# Editing a nanobody against the ribosomal protease Prp

Our target was the ribosomal processing cysteine protease Prp from Erysipelotrichia.

Target sequence: MIKVTCEVKNSQIASLEIKGHAQSAEPGQDLVCSAVSAVTFGGLNALRNTQQNLNVEVQEGYVLITRSGEVESADEVVLTTILTQLETIARDYPKYVKILQKGKLKQ

Starting nanobody, numbered sequentially along the chain: QVQLVETGGGLVQPGGSLRLSCTASGFTVGIHVMTWYRQAPGKQRELVAVILGRRNNTNYTDSVRGRFTISRDNTKNMVYLQMNSLKPEDTAVYYCNVDGRSSWGQGTQVTVSS

In silico complex, binder last:
């Protein structure tokens, strides 16, 4: 089970935690783990500034992105894109991916 | 086949410096999240440094911030860890890793001792 936890404060992503995506797994789960990994690491590689108001922790099968202040608008788009793509995967594969969101993004 | 080979470890006195190298084959380091981890005897493997993005964004665990520098050379497909002001607590086997995958190389031993 891949678990995604998103915390939203002031209509902005305050943290995004992704875990369980590095598993060697049964058919179907391998595909979903690969998709989650591609979305997650592709997004991390698109971030422009992770040294001031974004902190990125990467461990085996675990990623945590936390915000401590205002970030560049491009990085806001990257964060919401990661979440949107993970939501898309979770809707198609609810057996393998669960998303928990605390707080509401602006509509 | 993806392979990562760590080199550059050794024995050094407290306050000394070492430069670790990670040679990558089978993929391009410049488009991946590259990390250094370390594992001391009897302890869990811990994150040391991360380099990501086309702008070479970096992050460090607090215990090494200001002393260690992660960098990469995309023309040689290598990642480096420059370790300065070394302390006995830095003694460990150091590993590089790509995208948080569960496969690990043999690592390179760093020993900081009088």
């Amino acid at each position: 089970m891949i678990k995604v936890t998103c915390e939203v404060k002031n209509s902005q992503i305050a943290s995004l935690e992704i875990k369980g995506h590095a598993q060697s797994a049964e058919p179907g789960q391998d595909l979903v783990c690969s998709a989650v990994s591609a979305v997650t690491f592709g997004g991390l590689n698109a971030l422009r500034n992770t040294q001031q108001n974004l902190n990125v922790e990467v461990q085996e099968g675990y990623v945590l992105i936390t915000r401590s202040g205002e970030v560049e608008s491009a990085d806001e788009v990257v964060l919401t894109t990661i979440l949107t793509q993970l939501e898309t995967i979770a809707r198609d594969y609810p057996k393998y991916v669960k998303i928990l969101q605390k707080g509401k993004l602006k509509q | 086949q993806v392979q990562l080979v760590e080199t550059g470890g050794g024995l050094v006195q407290p306050g000394g410096s070492l430069r670790l190298s990670c040679t990558a084959s089978g993929f391009t380091v410049g488009i991946h999240v590259m990390t250094w981890y370390r594992q001391a005897p009897g302890k869990q493997r811990e994150l040391v440094a991360v380099i990501l993005g086309r702008r070479n964004n970096t992050n460090y665990t607090d215990s090494v911030r200001g002393r260690f520098t992660i960098s990469r050379d995309n023309t040689k497909n290598m990642v480096y860890l420059q370790m300065n002001s070394l302390k006995p607590e830095d003694t460990a086997v150091y590993y590089c890793n790509v995208d948080g995958r569960s496969s690990w190389g043999q690592g390179t031993q760093v020993t900081v001792s009088s």

All structures and binding changes here came from a model's assessment of each interface, and none was measured.

## p.Asp99Trp

We began in the binder's CDR3, where Asp99 rested against target Phe41, a helix residue. Putting tryptophan there was computed to be unfavorable. The model could no longer place the nanobody reliably, perhaps because the large ring did not fit.

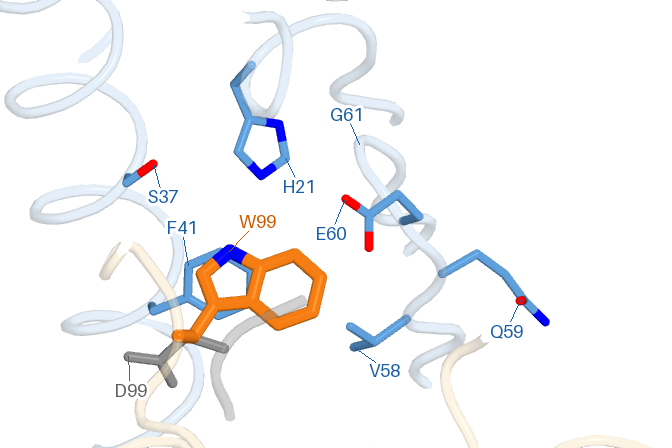
The p.Asp99Trp edit near target Phe41 and Val58, with the old side chain gray, the new one orange and target residues blue. Here and below, any dashes link polar atoms that lie close in one sampled model; the text counts only contacts that most of the models share.

## p.Gly100Asp

Next door, binder Gly100 only grazed target Ala22 and Phe41. With aspartate, predicted affinity increased, and this design became the incumbent, our best so far.

Asp100 lay against target Phe41 and Glu60 and hydrogen-bonded to the Gly61 backbone. Binder Val33 also reached target Val58, and binder Arg45 formed a salt bridge with target Glu60. A short polar side chain seems to have anchored the loop.

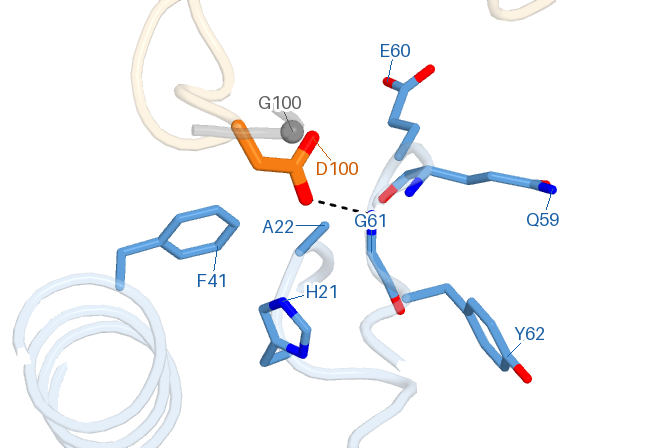
The p.Gly100Asp edit among target Ala22, Phe41, Glu60 and Gly61.

## p.Arg54Pro

In CDR2, binder Arg54 brushed target Asn45, Leu47 and Arg48. Proline was disfavored by the calculation. It packed against target Arg48 and removed a positive charge near that residue, so the contacts did not explain the loss.

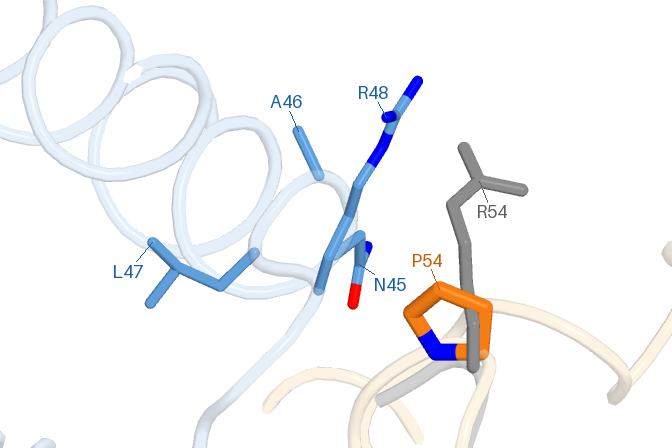
The p.Arg54Pro edit beside target Asn45, Leu47 and Arg48.

## p.Arg55His, p.Asp99Glu and p.Ser102Ile

Binder Arg55 leaned on target Asn49, Asp99 now touched target Phe41 and hydrogen-bonded to Asn45, and CDR3's Ser102 had no stable partner. Changing all three was predicted to destabilize the complex.

His55 bonded to target Arg48 and Gln51, Glu99 kept the old contacts, and Ile102 found none. Binder Asp100 traded target Glu60 and Gly61 for Ser37, while binder Leu52 left target Thr50. These shifts may have mattered, but no single edit could be blamed.

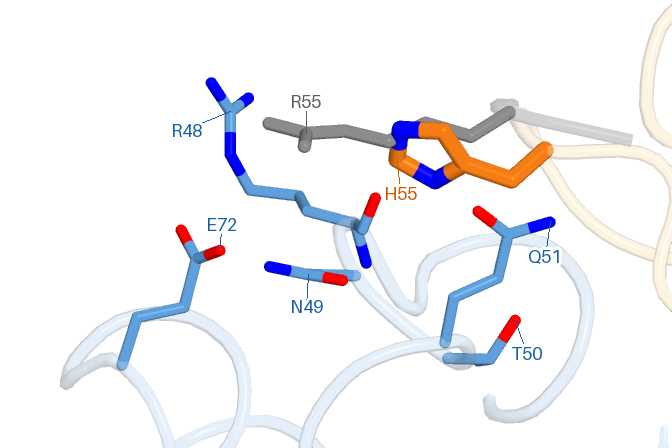
The p.Arg55His edit near target Arg48, Asn49 and Gln51.

## p.Asp100Leu

We returned to binder Asp100, which touched target Phe41 and Glu60 and bonded to the Gly61 backbone. Predicted affinity decreased sharply with leucine, and no dependable pose emerged. Leucine is similar in shape but its side chain cannot hydrogen-bond, suggesting that this spot needed polarity.

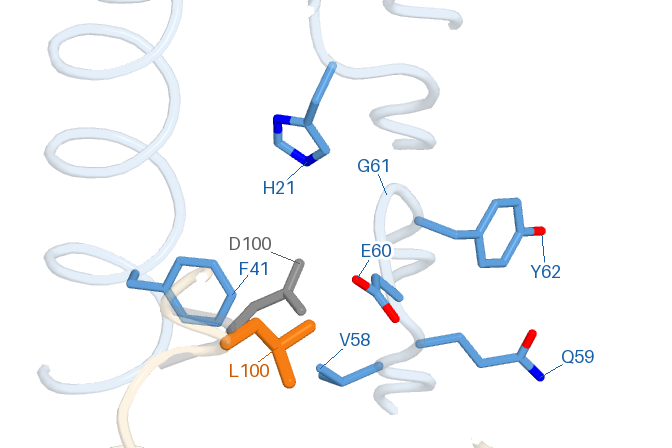
The p.Asp100Leu edit near target Phe41, Glu60 and Gly61.

## p.Val33Ile and p.Asp99Asn

In CDR1, binder Val33 sat on target Phe41, Leu44 and Val58, its backbone bonded to Asn45. Binder Asp99 also contacted target Phe41 and Asn45. These two conservative edits were computed to be strongly unfavorable, leaving the binding position uncertain. Added bulk, lost charge or both could have been responsible.

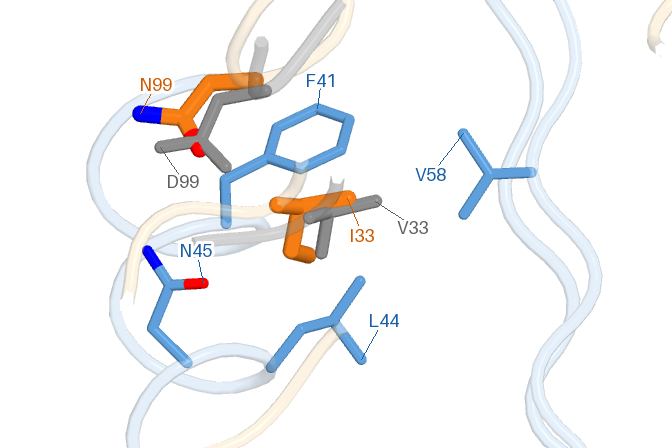
The p.Val33Ile and p.Asp99Asn edits near target Phe41, Leu44, Asn45 and Val58.

## p.Val33Ile, p.Arg55Gly and p.Asp100Gly

Here we changed binder Val33 on its hydrophobic patch, Arg55 against target Asn49, and Asp100 against target Phe41, Glu60 and Gly61. The combination was predicted to be harmful.

Ile33 kept target Phe41, Leu44 and Asn45 but missed Val58, and both glycines made only glancing contact. Losing the Asp100 anchor was a plausible cause.

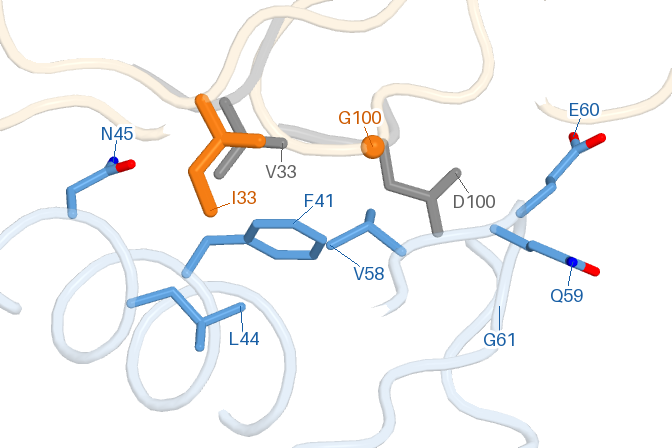
The p.Val33Ile and p.Asp100Gly edits with target Phe41, Leu44, Val58 and Gly61.

## p.Gly53Leu

Binder Gly53, in CDR2, just skimmed target Thr50. The calculation heavily disfavored leucine and gave no trustworthy pose. Glycine may have allowed a close approach, or a backbone turn, that a side chain prevented.

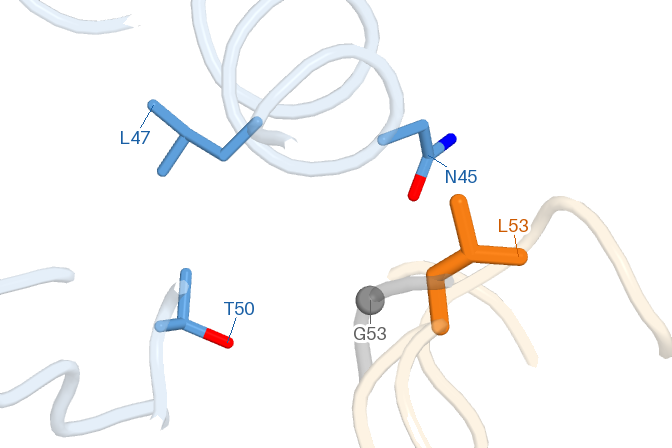
The p.Gly53Leu edit laid onto the earlier design's pose, near target Asn45, Leu47 and Thr50.

## p.Ile31Leu, p.Asn57Lys and p.Asp100Glu

Binder Ile31, in CDR1, hardly met target Asn45. CDR2's Asn57 hydrogen-bonded to target Thr50 and packed on it and Gln51, while Asp100 held target Phe41, Glu60 and Gly61. With all three replaced, predicted affinity fell.

Leu31 remained peripheral and Glu100 kept similar contacts, but Lys57 abandoned target Thr50 and only grazed Asn55. Those lost bonds were a likely cost, though the edits were not separated.

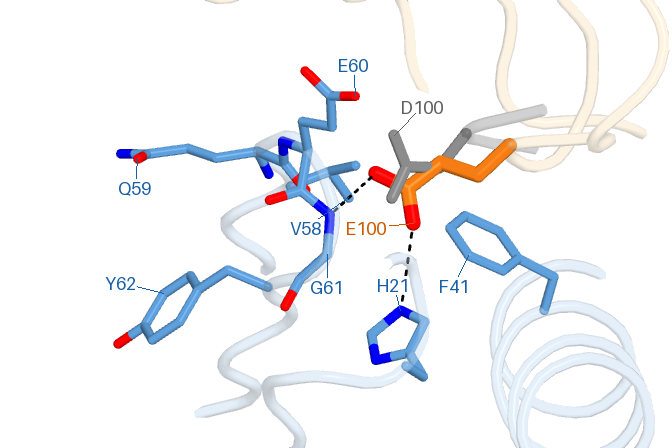
The p.Asp100Glu edit near target Phe41, Glu60 and Gly61.

## p.Val33Ile and p.Arg55Gly

This design changed binder Val33, on target Phe41, Leu44 and Val58, and Arg55, on target Asn49. The pair was predicted to be harmless, with no real gain, so the incumbent stayed.

Ile33 preserved valine's contacts, and the Gly55 backbone bonded to target Gln51. The earlier design that also carried p.Asp100Gly therefore owed its loss to that edit. Tolerance of Ile33 also cast suspicion on p.Asp99Asn in the earlier pairing.

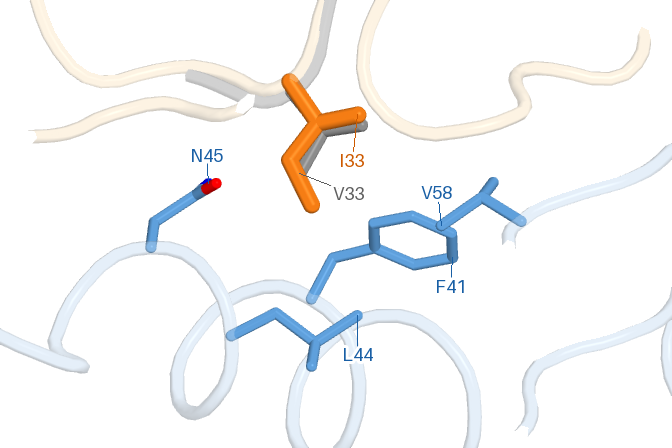
The p.Val33Ile edit against target Phe41, Leu44, Asn45 and Val58.

## p.Ile31Val and p.Gly53Val

Binder Ile31 and Gly53 lightly touched target Asn45 and Thr50, respectively. Valine at both was predicted to destabilize the complex severely, and the model found no convincing arrangement. That fitted a need for glycine at 53, although the edit at 31 could have contributed.

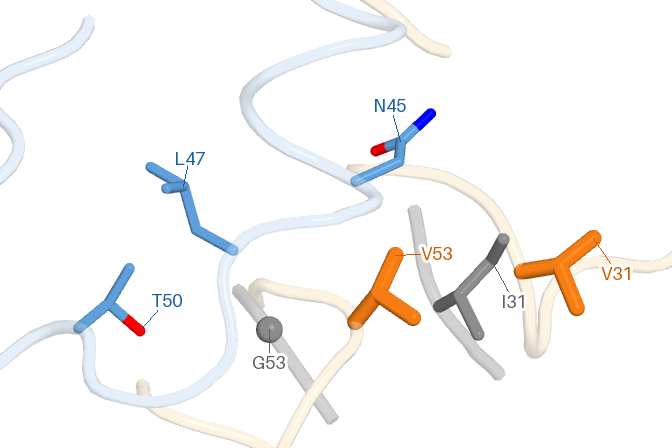
The p.Gly53Val and p.Ile31Val edits near target Asn45, Leu47 and Thr50.

## p.Arg54Thr and p.Asn57Ser

Binder Arg54 skirted target Asn45, Leu47 and Arg48, while Asn57 bonded to both the side chain and backbone of target Thr50. The smaller polar replacements were computed to be unfavorable.

Thr54 stayed marginal. Ser57 still bonded to target Thr50, but its backbone partner became Gln51. Asparagine's longer reach may have suited this loop better, though either edit could have mattered.

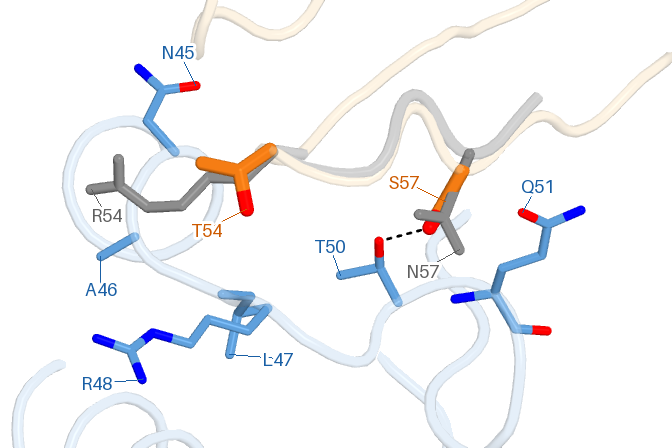
The p.Asn57Ser and p.Arg54Thr edits near target Leu47, Arg48, Thr50 and Gln51.

## p.Thr58Ile

Binder Thr58, in CDR2, made no lasting contact with the target. Isoleucine left predicted affinity essentially unchanged and was not kept. It made no contact either, which probably explained the indifference.

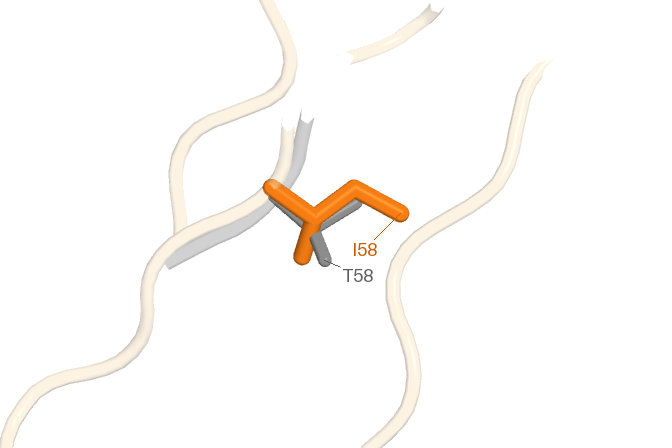
The p.Thr58Ile edit, with no target residue close enough to draw.

## p.Arg55Tyr and p.Asp100Gly

Again we altered binder Arg55, beside target Asn49, and Asp100, beside target Phe41, Glu60 and Gly61. The calculation disfavored this design.

Tyr55 packed on target Ala46, Leu47 and Arg48, and target Asn45 gained bonds to the binder's backbone while losing the one to binder Asp99. Gly100 merely brushed its neighbors. Apparently the new contacts could not replace the aspartate.

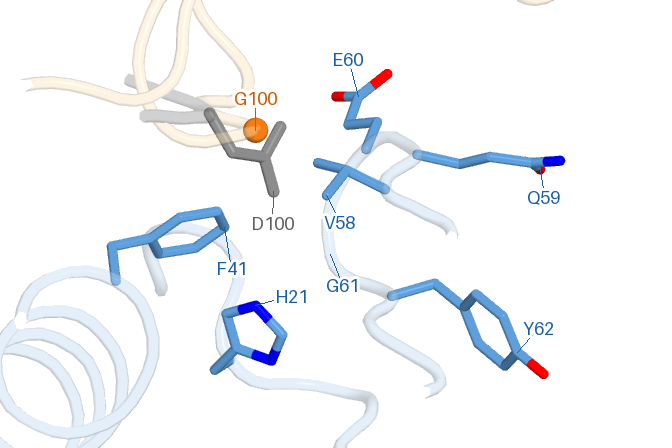
The p.Asp100Gly edit near target Phe41, Val58, Glu60 and Gly61.

## p.Ile31Ser and p.Leu52Phe

Binder Ile31 scarcely reached target Asn45, and CDR2's Leu52 lay on target Thr50 and Val56. Together, these edits were predicted to stabilize the complex, and both entered the incumbent.

Phe52 extended its packing to target Leu44. The backbones of binder Ser31 and Gly53 bonded to target Asn45, replacing bonds from binder Val33 and Asp99. Framework Leu47 of the binder engaged target Val58 and Gln59, as binder Val33 left Val58. The ring may have filled a hydrophobic gap while serine let CDR1 settle, but neither was tested alone.

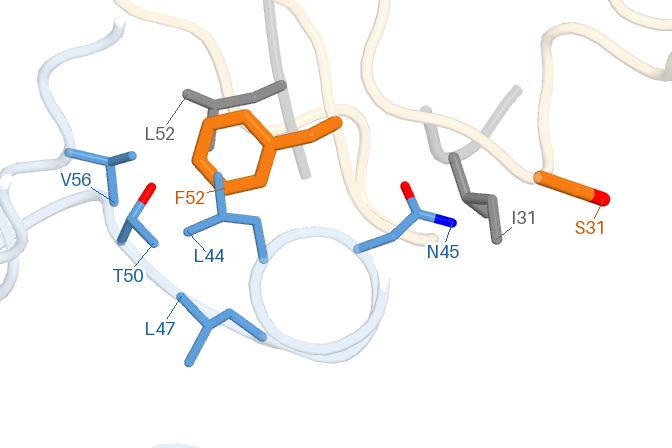
The p.Leu52Phe and p.Ile31Ser edits with target Leu44, Asn45, Thr50 and Val56.

## p.Ser102Ile

Binder Ser102 still had no consistent target partner. Isoleucine alone was predicted to be very harmful.

It reached target Ala22, but binder Tyr37 lost target Glu60, binder Leu47 lost its bond to target Gln59, and Phe52 lost target Leu44. One new contact seems to have shifted the nanobody at the expense of established ones.

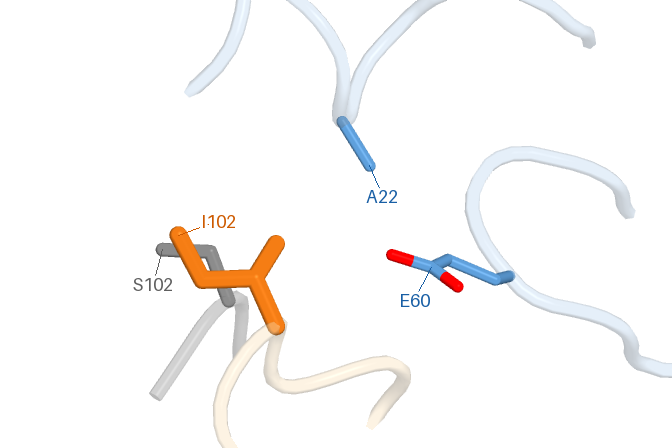
The p.Ser102Ile edit near target Ala22 and Glu60.

## p.Asn57Gln and p.Asn59His

In CDR2, binder Asn57 bonded to target Thr50 and the Leu47 and Thr50 backbones. Binder Asn59 bonded to target Asn55 and the Val56 backbone. Predicted affinity dropped steeply when both were enlarged.

Gln57 kept target Thr50 but lost the backbone bonds, and His59 only packed on target Glu57. Framework contacts with target Gln59 also disappeared. The short amides had probably matched the spacing of their partners.

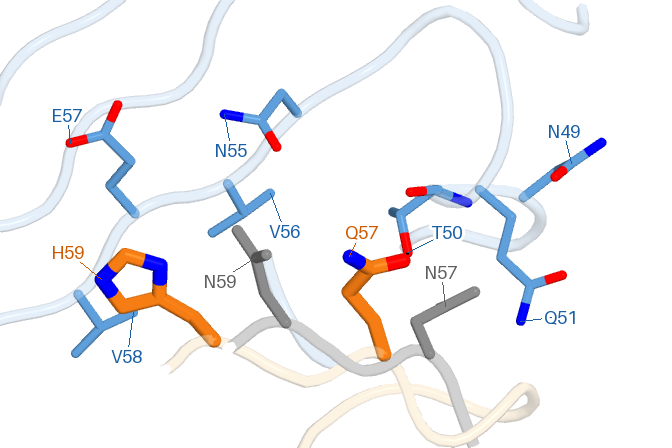
The p.Asn57Gln and p.Asn59His edits along target Thr50, Asn55, Val56 and Glu57.

## p.Arg54Pro, p.Asn56Asp and p.Ser102Ile

Binder Arg54 now only grazed target Asn45, and neither CDR2's Asn56 nor Ser102 had a steady partner. This trio was favored by the calculation and became the incumbent.

Pro54 lightly touched target Asn45 through Arg48, Asp56 touched nothing consistently, and Ile102 brushed target Ala22. Binder Asp100 lost target Glu60 and Gly61. The contacts did not explain the gain, and both p.Arg54Pro and p.Ser102Ile had been predicted harmful alone on earlier incumbents. Less positive charge near target Arg48 might have helped in this setting.

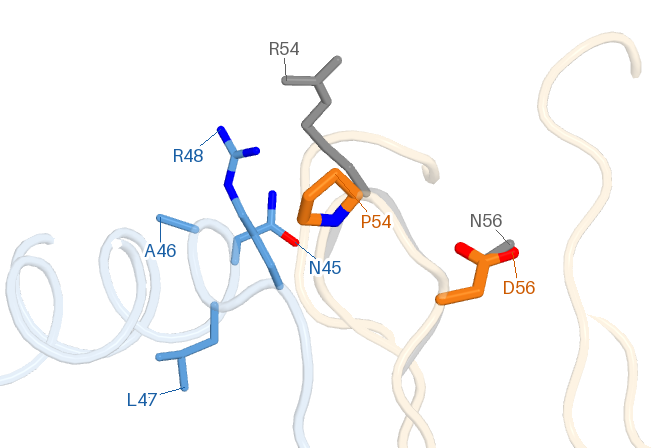
The p.Arg54Pro and p.Asn56Asp edits near target Asn45, Ala46, Leu47 and Arg48.

## p.Asp99Glu

Binder Asp99 still rested on target Phe41. Lengthening it to glutamate was computed to be unfavorable.

Glu99 added a hydrogen bond to target Asn45, and Ile102 reached target Glu60. However, binder Tyr37 lost target Gln59 and Glu60, and binder Arg45 lost its salt bridge. The longer side chain probably pushed the framework out of register.

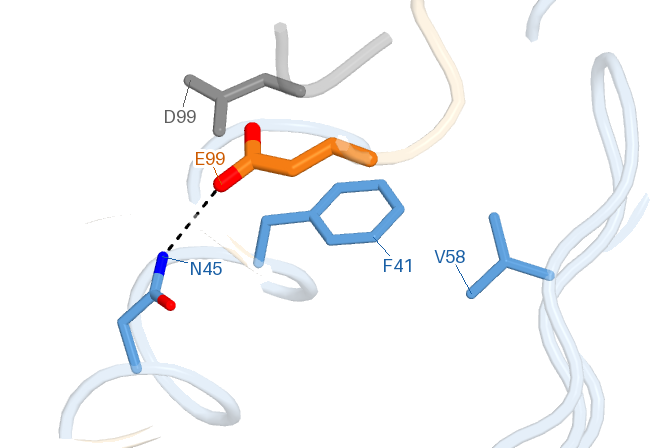
The p.Asp99Glu edit with target Phe41, Asn45 and Val58.

## What the predictions favored

The best design carried p.Ile31Ser, p.Leu52Phe, p.Arg54Pro, p.Asn56Asp, p.Gly100Asp and p.Ser102Ile. Its interface was modelled with confidence, and its predicted binding was far better than the starting nanobody's.

Final sequence: QVQLVETGGGLVQPGGSLRLSCTASGFTVGSHVMTWYRQAPGKQRELVAVIFGPRDNTNYTDSVRGRFTISRDNTKNMVYLQMNSLKPEDTAVYYCNVDDRISWGQGTQVTVSS

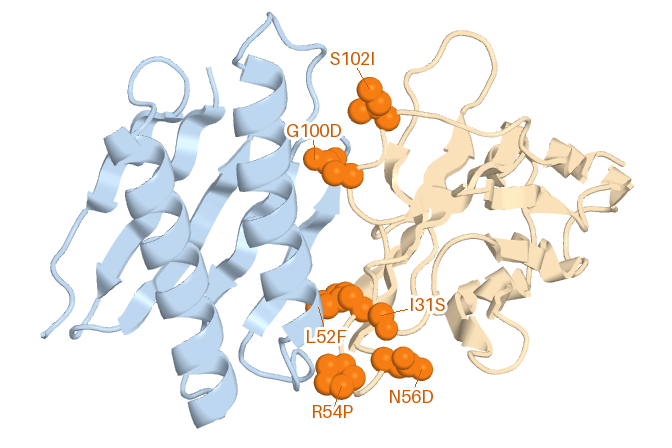
The final complex, with the target pale blue, the binder pale orange and side chains that differ from the start as orange spheres.

The predictions favored hydrophobic cover for this target: binder Val33 on target Phe41 and Leu44, Phe52 on target Leu44, Leu47, Thr50 and Val56, and framework Leu47 on target Val58. Around that core they favored short polar side chains. Binder Asp99 and Asp100 both met target Phe41, with Asp100 finally bonding to His21 and Ser37. Binder Asn57 and Asn59 bonded to the target's backbone at Leu47, Thr50 and Val56, while the backbones of binder Ser31 and Gly53 held target Asn45. At the edge, binder Tyr37, Arg45 and Trp104 gathered around target Glu60.

The calculations argued against a side chain at binder position 53, a larger residue at 99, glycine or leucine at 100, and combinations that replaced Asn57 or Asn59. Positions 54 and 102 depended on context. Above all, they discouraged gaining a local contact at the cost of the framework's hold on target Gln59 and Glu60.